Target, the cell division protein FtsQ/DivIB from Ligilactobacillus salivarius: MILSDIFKERNYYKLTSNGRELNVGQKATNGNYPFILDFKKKTLLHEAAQQVGEMPKKVRFGISEIHSNPTKVNPKRVKLVMNDGNEVIGSIDTLAAKMSYYPSMAKALGKKGVIDLEVGAYAYPYNNK

Starting design, a 63-residue minibinder: SKKEELQKIREEIEEQAKKVKTLLEALKLKRRIRKKYRDHEKYQNEIFDIILEIFNEWMKKNQ

Folding the sequences together gives this model.
């Protein structure tokens, strides 16, 4: 069962893979779980948490934050803030499967940048010049 | 020198991190600092490693 952190109304919650939200008080108790932000729909939040739980542990614990980032054509779009300095663009429905590519793509990029897994799989550094 | 520039950057970030009291504030500060250095052309990898070190230490102290 995978737990993620949610902050709302001055409290931290653990989100379980079956969708329960467990209030853990006003102090963060998790240094290794992703902090999930900006989700408006609980069904998408629970899908994202399920996808996080399906990732390899090494990849999952490398995520600092997951932000809902919908567009008109992709309401399941997300942005991940990675602990190593990279940013990931993805889609909830394929996130776990495609994040298995993350370690090799981050290594190949070499510089800090964006790893875009939303439709395809490509990467580019933050600065282009 | 490289050591002096990186030490200056580390001290600036550490000073800001000392003022942070909550995890949400720490995450916001980390994002703001990462945004500041995204376009920094010299020593970018080292700077991002410094950012990671500082906020990991903050997280350990505040778990």
């Amino acid at each position: 069962m995978i737990l993620s952190d949610i902050f709302k109304e001055r409290n931290y919650y653990k989100l379980t893979s079956n969708g329960r939200e467990l209030n853990v008080g006003q102090k963060a108790t998790n240094g290794n779980y992703p902090f999930i932000l900006d989700f408006k729909k609980k069904t998408l939040l629970h899908e994202a948490a399920q996808q996080v739980g399906e990732m390899p542990k090494k990849v999952r614990f490398g995520i600092s934050e997951i932000h809902s980032n919908p567009t008109k054509v992709n309401p399941k779009r997300v942005k991940l803030v990675m602990n190593d300095g990279n940013e990931v663009i993805g889609s909830i429905d394929t996130l776990a499967a495609k994040m298995s590519y993350y370690p090799s793509m981050a290594k190949a990029l070499g510089k800090k940048g964006v790893i875009d897994l939303e439709v395809g799989a490509y990467a580019y550094p933050y600065n282009n010049k | 020198s490289k050591k002096e520039e990186l030490q200056k950057i580390r001290e600036e970030i550490e000073e800001q991190a000392k003022k942070v009291k909550t995890l949400l504030e720490a995450l916001k500060l980390k994002r703001r600092i990462r945004k500041k250095y995204r376009d920094h052309e010299k020593y970018q990898n080292e700077i991002f490693d410094i950012i990671l070190e500082i906020f990991n230490e903050w997280m350990k102290k505040n778990q």

The site spans target strands carrying F35, S64, E65 and G85, and loops carrying Y12, N83, K112 and Y126. The binder starts out meeting this mixture of aromatic, polar and charged groups with its second and third helices. All structures and binding effects described here come from computation, and none has been measured in a laboratory.

## Design 1

Q: What does L27→D, in the binder's helix 2, do to the starting design?

A: It is predicted to weaken binding. L27 packs against target F35 and E65, whereas the mutant has no reliable pose. Aspartate probably suits neither neighbour, offering little nonpolar surface to the ring and repelling the glutamate.

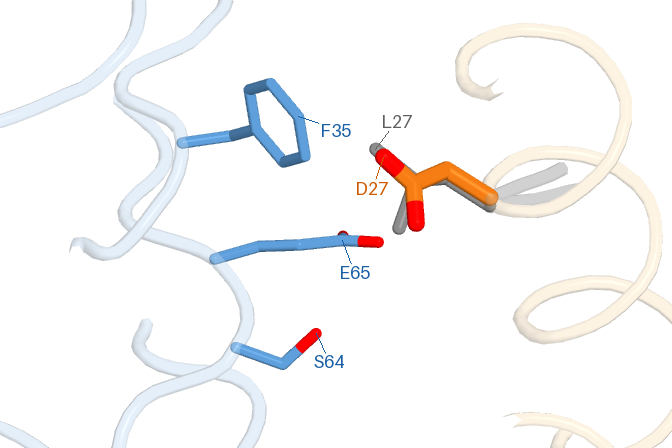
L27→D near target F35, S64 and E65, with the old side chain gray, the new one orange and target residues blue. Throughout, dashed lines are the polar contacts of just the one model drawn; the discussion ignores those that don't recur across predictions.

## Design 2

Q: How does the binder fare with R38→P + F48→Y, in helices 2 and 3?

A: Affinity is expected to fall. R38 normally rests on target Y126, and F48 on target G85, K112 and Y126, but this variant cannot be placed confidently. Proline may disturb the helix, or tyrosine's hydroxyl may fit poorly; the two effects cannot be separated.

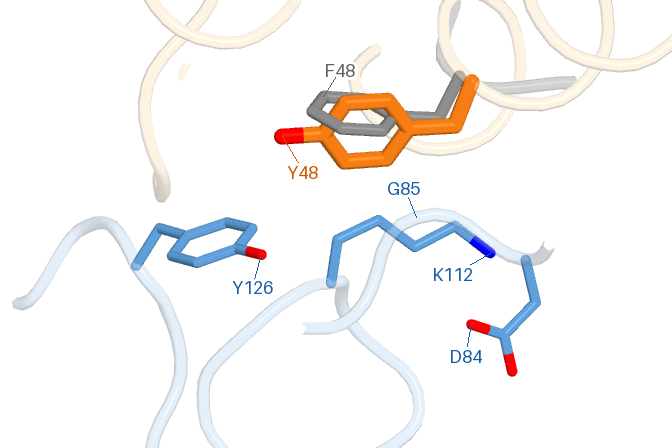
F48→Y, laid onto the earlier pose, with target D84, G85, K112 and Y126.

## Design 3

Q: What follows from R38→I + N45→W, in the same two helices?

A: The pair is predicted to weaken binding. It replaces the arginine lying against target Y126 and the asparagine that hydrogen-bonds to the backbone of target G110. No dependable pose emerges, and either isoleucine's shorter reach or tryptophan's bulk could be responsible.

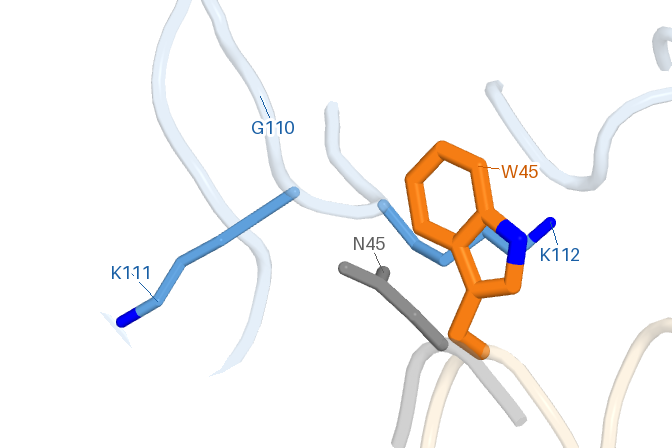
N45→W beside target G110, K111 and K112.

## Design 4

Q: Does N56→D, in helix 3, alter affinity?

A: Predicted affinity stays about the same. Neither side chain touches the target consistently, which may explain why the charge is tolerated. Binder R34 gains packing on target V81 and binder E41 a salt bridge to target K129, without evident benefit.

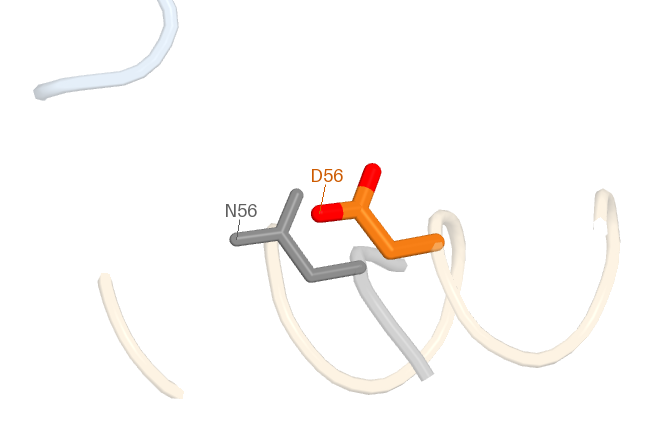
N56→D, with no target residue close enough to draw.

## Design 5

Q: What is the effect of D39→G, in the loop between helices 2 and 3?

A: Binding is expected to be essentially unchanged. Aspartate only grazes target Y126 and N127, and glycine only N127, so there seems little to lose. Binder L23's backbone hydrogen bond to target Y12 also goes. The starting design remains the running best.

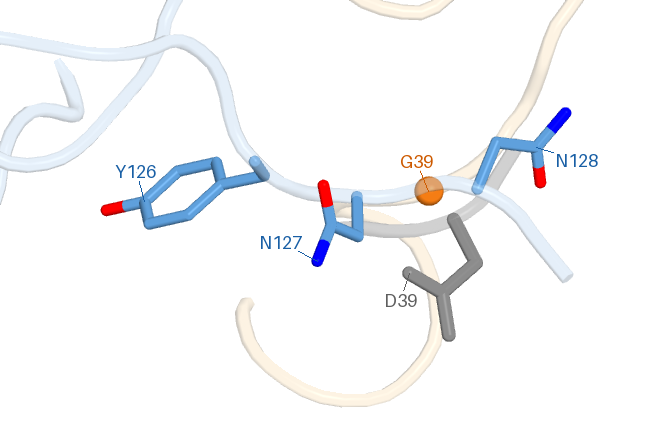
D39→G near target Y126, N127 and N128.

## Design 6

Q: How does L23→V + M59→F, in helices 2 and 3, compare with the running best?

A: It is predicted to strengthen binding. V23 keeps leucine's packing on target Y12, A28 and F35, though not its backbone hydrogen bond. M59 had no lasting contact, but F59 reaches target F35, a plausible gain from pairing aromatic rings. Binder R34 also gains a hydrogen bond to target Y126 and loses one to M82. Neither mutation can be credited alone, and both are carried forward.

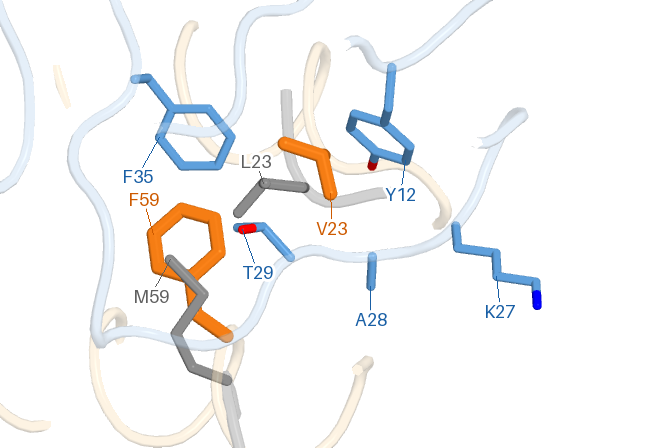
L23→V + M59→F with target Y12, K27, A28, T29 and F35.

## Design 7

Q: What happens with R34→M + D39→H, in helix 2 and the following loop?

A: The pair is expected to enhance affinity greatly. The pose shifts, and position 34 trades its hydrogen bond with target Y126 for packing on target N83. H39 lies against Y126 and hydrogen-bonds to target N127, where aspartate had no stable contact. Histidine's polar ring suits both jobs, though its share of the gain is unknown. Binder K30 also gains a hydrogen bond to N83. Both mutations join the running best.

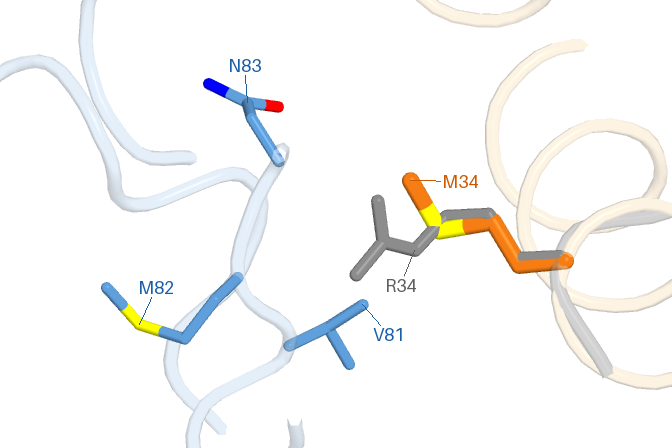
R34→M, with the old binder laid onto the new pose, near target V81, M82 and N83.

## Design 8

Q: Where does K30→F + E41→K, in helix 2 and the loop, leave the binder?

A: Predicted binding is much weaker. K30 hydrogen-bonds to target S64 and N83, which phenylalanine's ring cannot do. The binder adopts a different pose, with F30 against target S104, M105 and A108. Position 41 has no regular contact before or after, making position 30 the likelier, though unproven, cause.

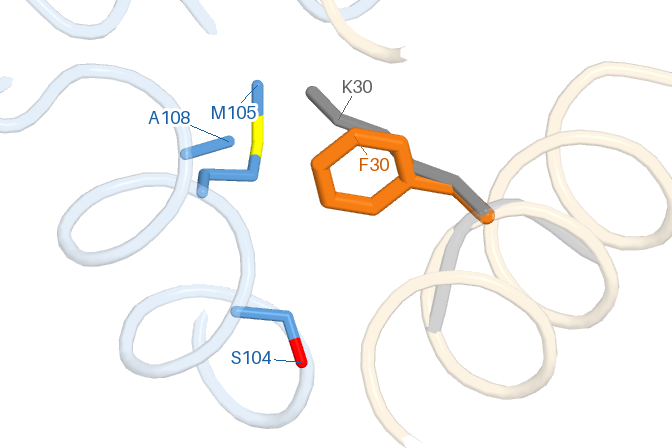
K30→F, with the old binder laid onto the new pose, near target S104, M105 and A108.

## Design 9

Q: What comes of L24→E + K30→R, both in helix 2?

A: They are expected to reduce affinity. In a shifted pose, R30 keeps the hydrogen bond to target S64 and gains a salt bridge to E65, but loses N83. E24 touches target F7, where leucine had no persistent contact. Binder H39 stops packing on target Y126, and Q44 leaves target K112. These losses may outweigh the new contacts.

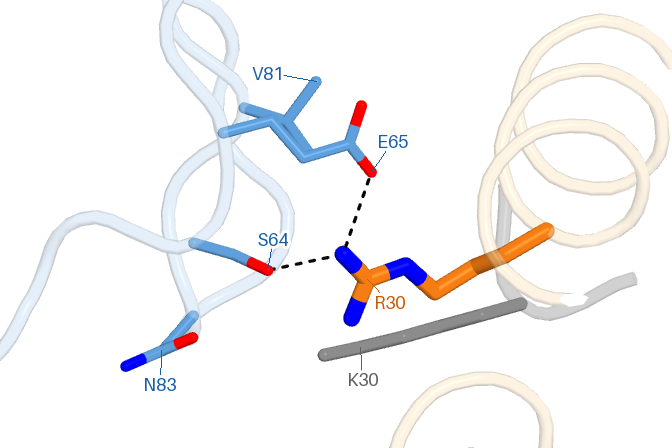
K30→R with target S64, E65, V81 and N83.

## Design 10

Q: Does F59→W, late in helix 3, make a difference?

A: Little change in binding is predicted. Tryptophan keeps phenylalanine's contact with target F35 but not with G31, and binder K60 leaves target N30. Either aromatic side chain appears adequate, and F59 stays.

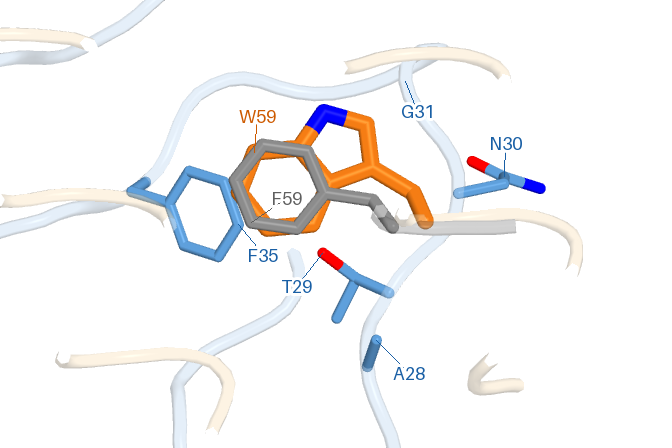
F59→W near target A28, T29, N30, G31 and F35.

## Design 11

Q: How does the running best respond to L27→E, in helix 2?

A: The mutation is predicted to weaken binding sharply. Leucine's fit against target F35 and E65 gives way to an uncertain pose. Like aspartate, glutamate would put a negative charge beside E65, and its extra length evidently does not help.

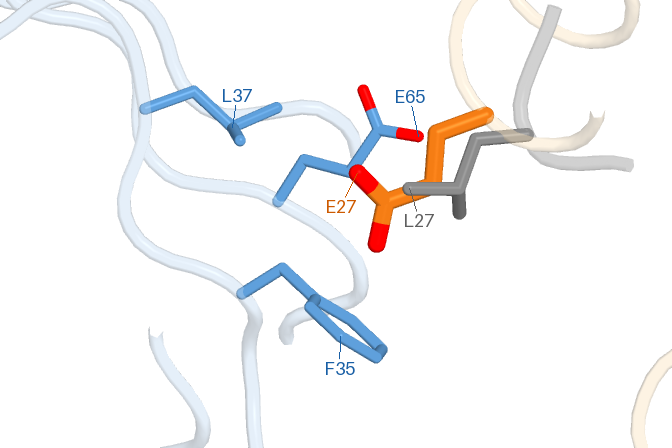
L27→E with target F35, L37 and E65.

## Design 12

Q: What does R31→N do, one turn further along helix 2?

A: It is expected to reduce affinity substantially. R31 both packs on target E65 and forms a salt bridge with it, while the mutant has no trustworthy pose. Short, neutral asparagine probably lacks both the reach and the charge required.

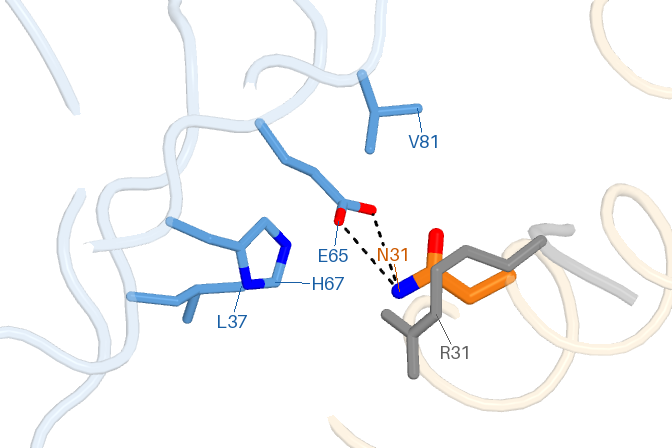
R31→N with target L37, E65, H67 and V81.

## Design 13

Q: What is the result of V23→F + R31→I, both in helix 2?

A: A large loss of affinity is predicted. V23 ordinarily touches target F35 and R31 pairs with target E65, but this variant's placement is unresolved. Isoleucine cannot form the salt bridge, which may be explanation enough, so phenylalanine's own effect remains unknown.

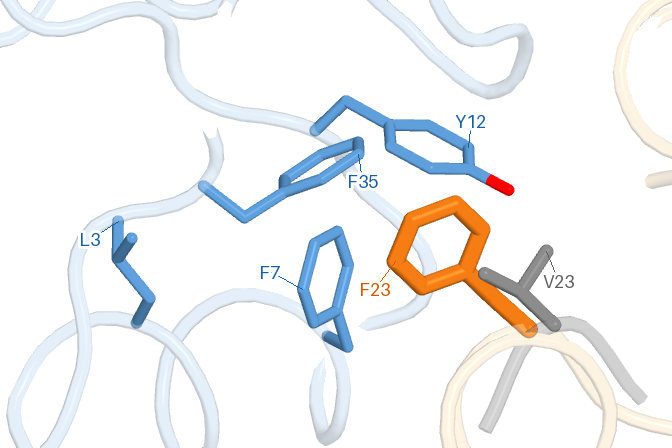
V23→F near target L3, F7, Y12 and F35.

## Design 14

Q: How does Q44→L + N56→D, in helix 3, turn out?

A: Expected affinity is about level with the running best. L44 keeps glutamine's contact with target K112 and adds N127, while D56 loses a faint touch on target G31 and N32. Binder K30 loses both hydrogen bonds and H39 its packing on target Y126, but the binder's loop forms new backbone hydrogen bonds with the target. Gains and losses may cancel, and neither mutation is kept.

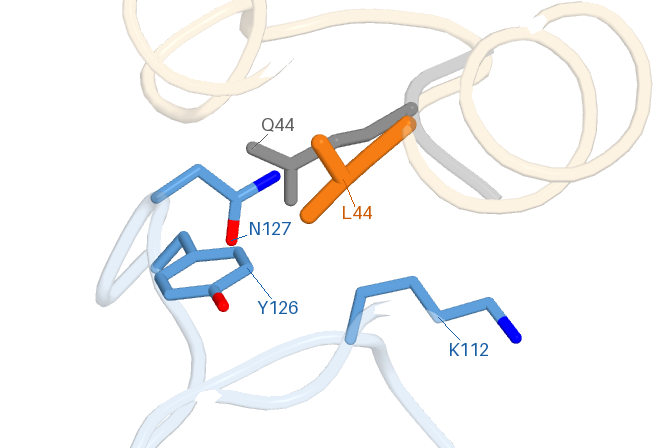
Q44→L, with the old binder laid onto the new pose, near target K112, Y126 and N127.

## Design 15

Q: What about L27→H, in helix 2?

A: Histidine is predicted to weaken binding. It retains leucine's contact with target F35 but not with E65, and binder F59 also loses F35. Together with the acidic substitutions, this suggests that the spot prefers a nonpolar side chain.

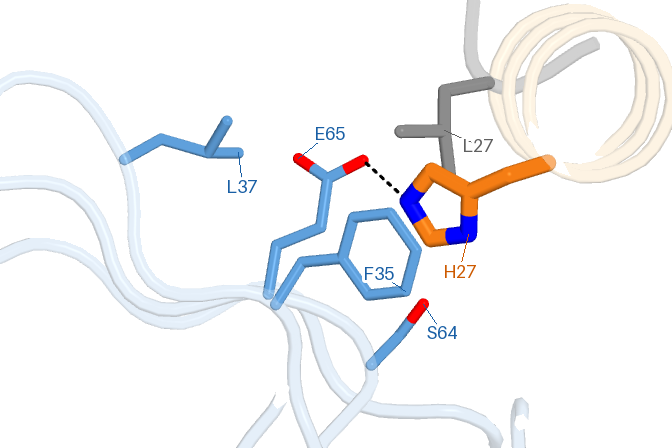
L27→H with target F35, L37, S64 and E65.

## Design 16

Q: What effect does H39→I have in the binder's loop?

A: Affinity is expected to drop steeply. H39 packs on target Y126 and hydrogen-bonds to N127, whereas the mutant yields no convincing pose. Isoleucine has neither a flat ring nor a polar side chain. Since glycine was tolerated in the starting design, isoleucine's branched shape may also strain the loop.

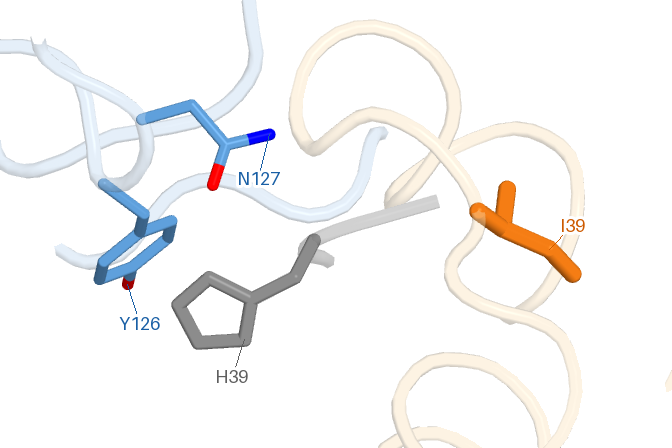
H39→I, laid onto the earlier pose, near target Y126 and N127.

## Design 17

Q: How does R31→K + R38→L, in helix 2, affect binding?

A: It is predicted to weaken binding severely. The arginines engage target E65 and Y126 respectively, and without them the pose is in doubt. Lysine keeps the charge, but both replacements lack arginine's flat guanidinium group. Either could account for the loss.

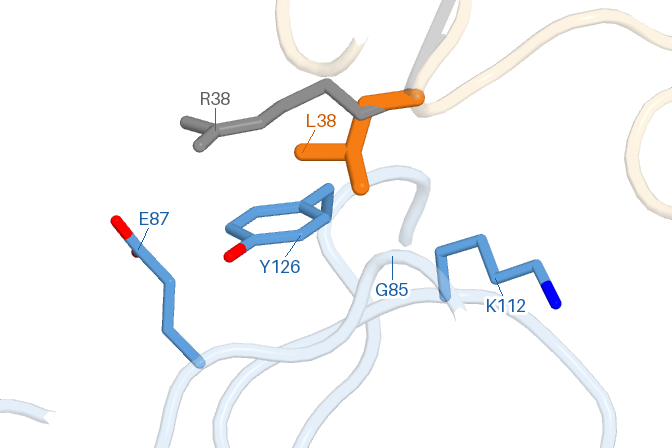
R38→L, laid onto the earlier pose, with target G85, E87, K112 and Y126.

## Design 18

Q: What does A17→V, in helix 1, bring?

A: It is expected to enhance affinity. Neither residue makes sustained contact with the target. Binder H39's hydrogen bond moves to the backbone of target N127, and binder N45 loses one to target K112. The contacts do not explain the gain, though valine might improve the binder's internal packing. The mutation is kept.

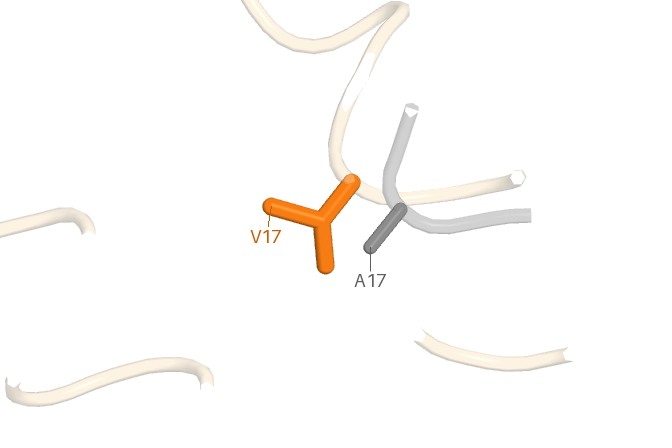
A17→V, with no target residue near enough to show.

## The overall best

Design 18 is the best overall, carrying A17→V + L23→V + R34→M + D39→H + M59→F. Its modelled interface is confident, and it is predicted to bind far more strongly than the starting design.

Final sequence: SKKEELQKIREEIEEQVKKVKTVLEALKLKRRIMKKYRHHEKYQNEIFDIILEIFNEWFKKNQ

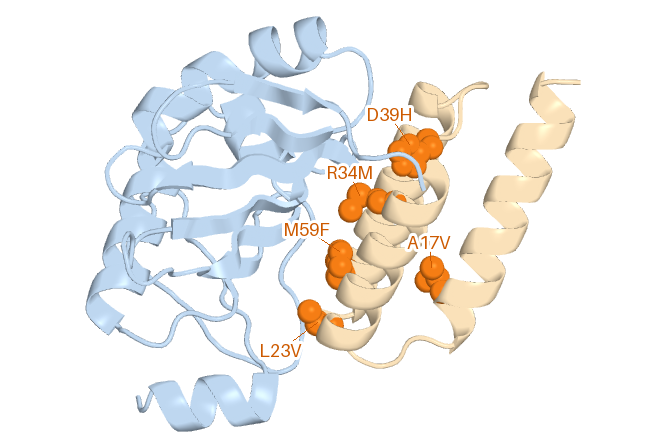
The whole final complex, with the target pale blue, the binder pale orange and side chains that differ from the start as orange spheres.

## What this target wants

The predictions favor nonpolar side chains around target F35: leucine at binder position 27, supported by V23 and an aromatic residue at 59. They favor arginine at binder 31, salt-bridged to target E65, and histidine at 39, meeting target Y126 and N127.

Binder R38 and F48, which both pack on target K112, look worth keeping, as does K30, hydrogen-bonded to target S64 and N83, although each was changed only alongside another mutation. Binder M34 and V17 belong to the favored combination without a clear final contact, while positions 44 and 56 appear tolerant.

The predictions argue against acidic residues or histidine at binder 27, giving up the arginine at 31, and isoleucine at 39.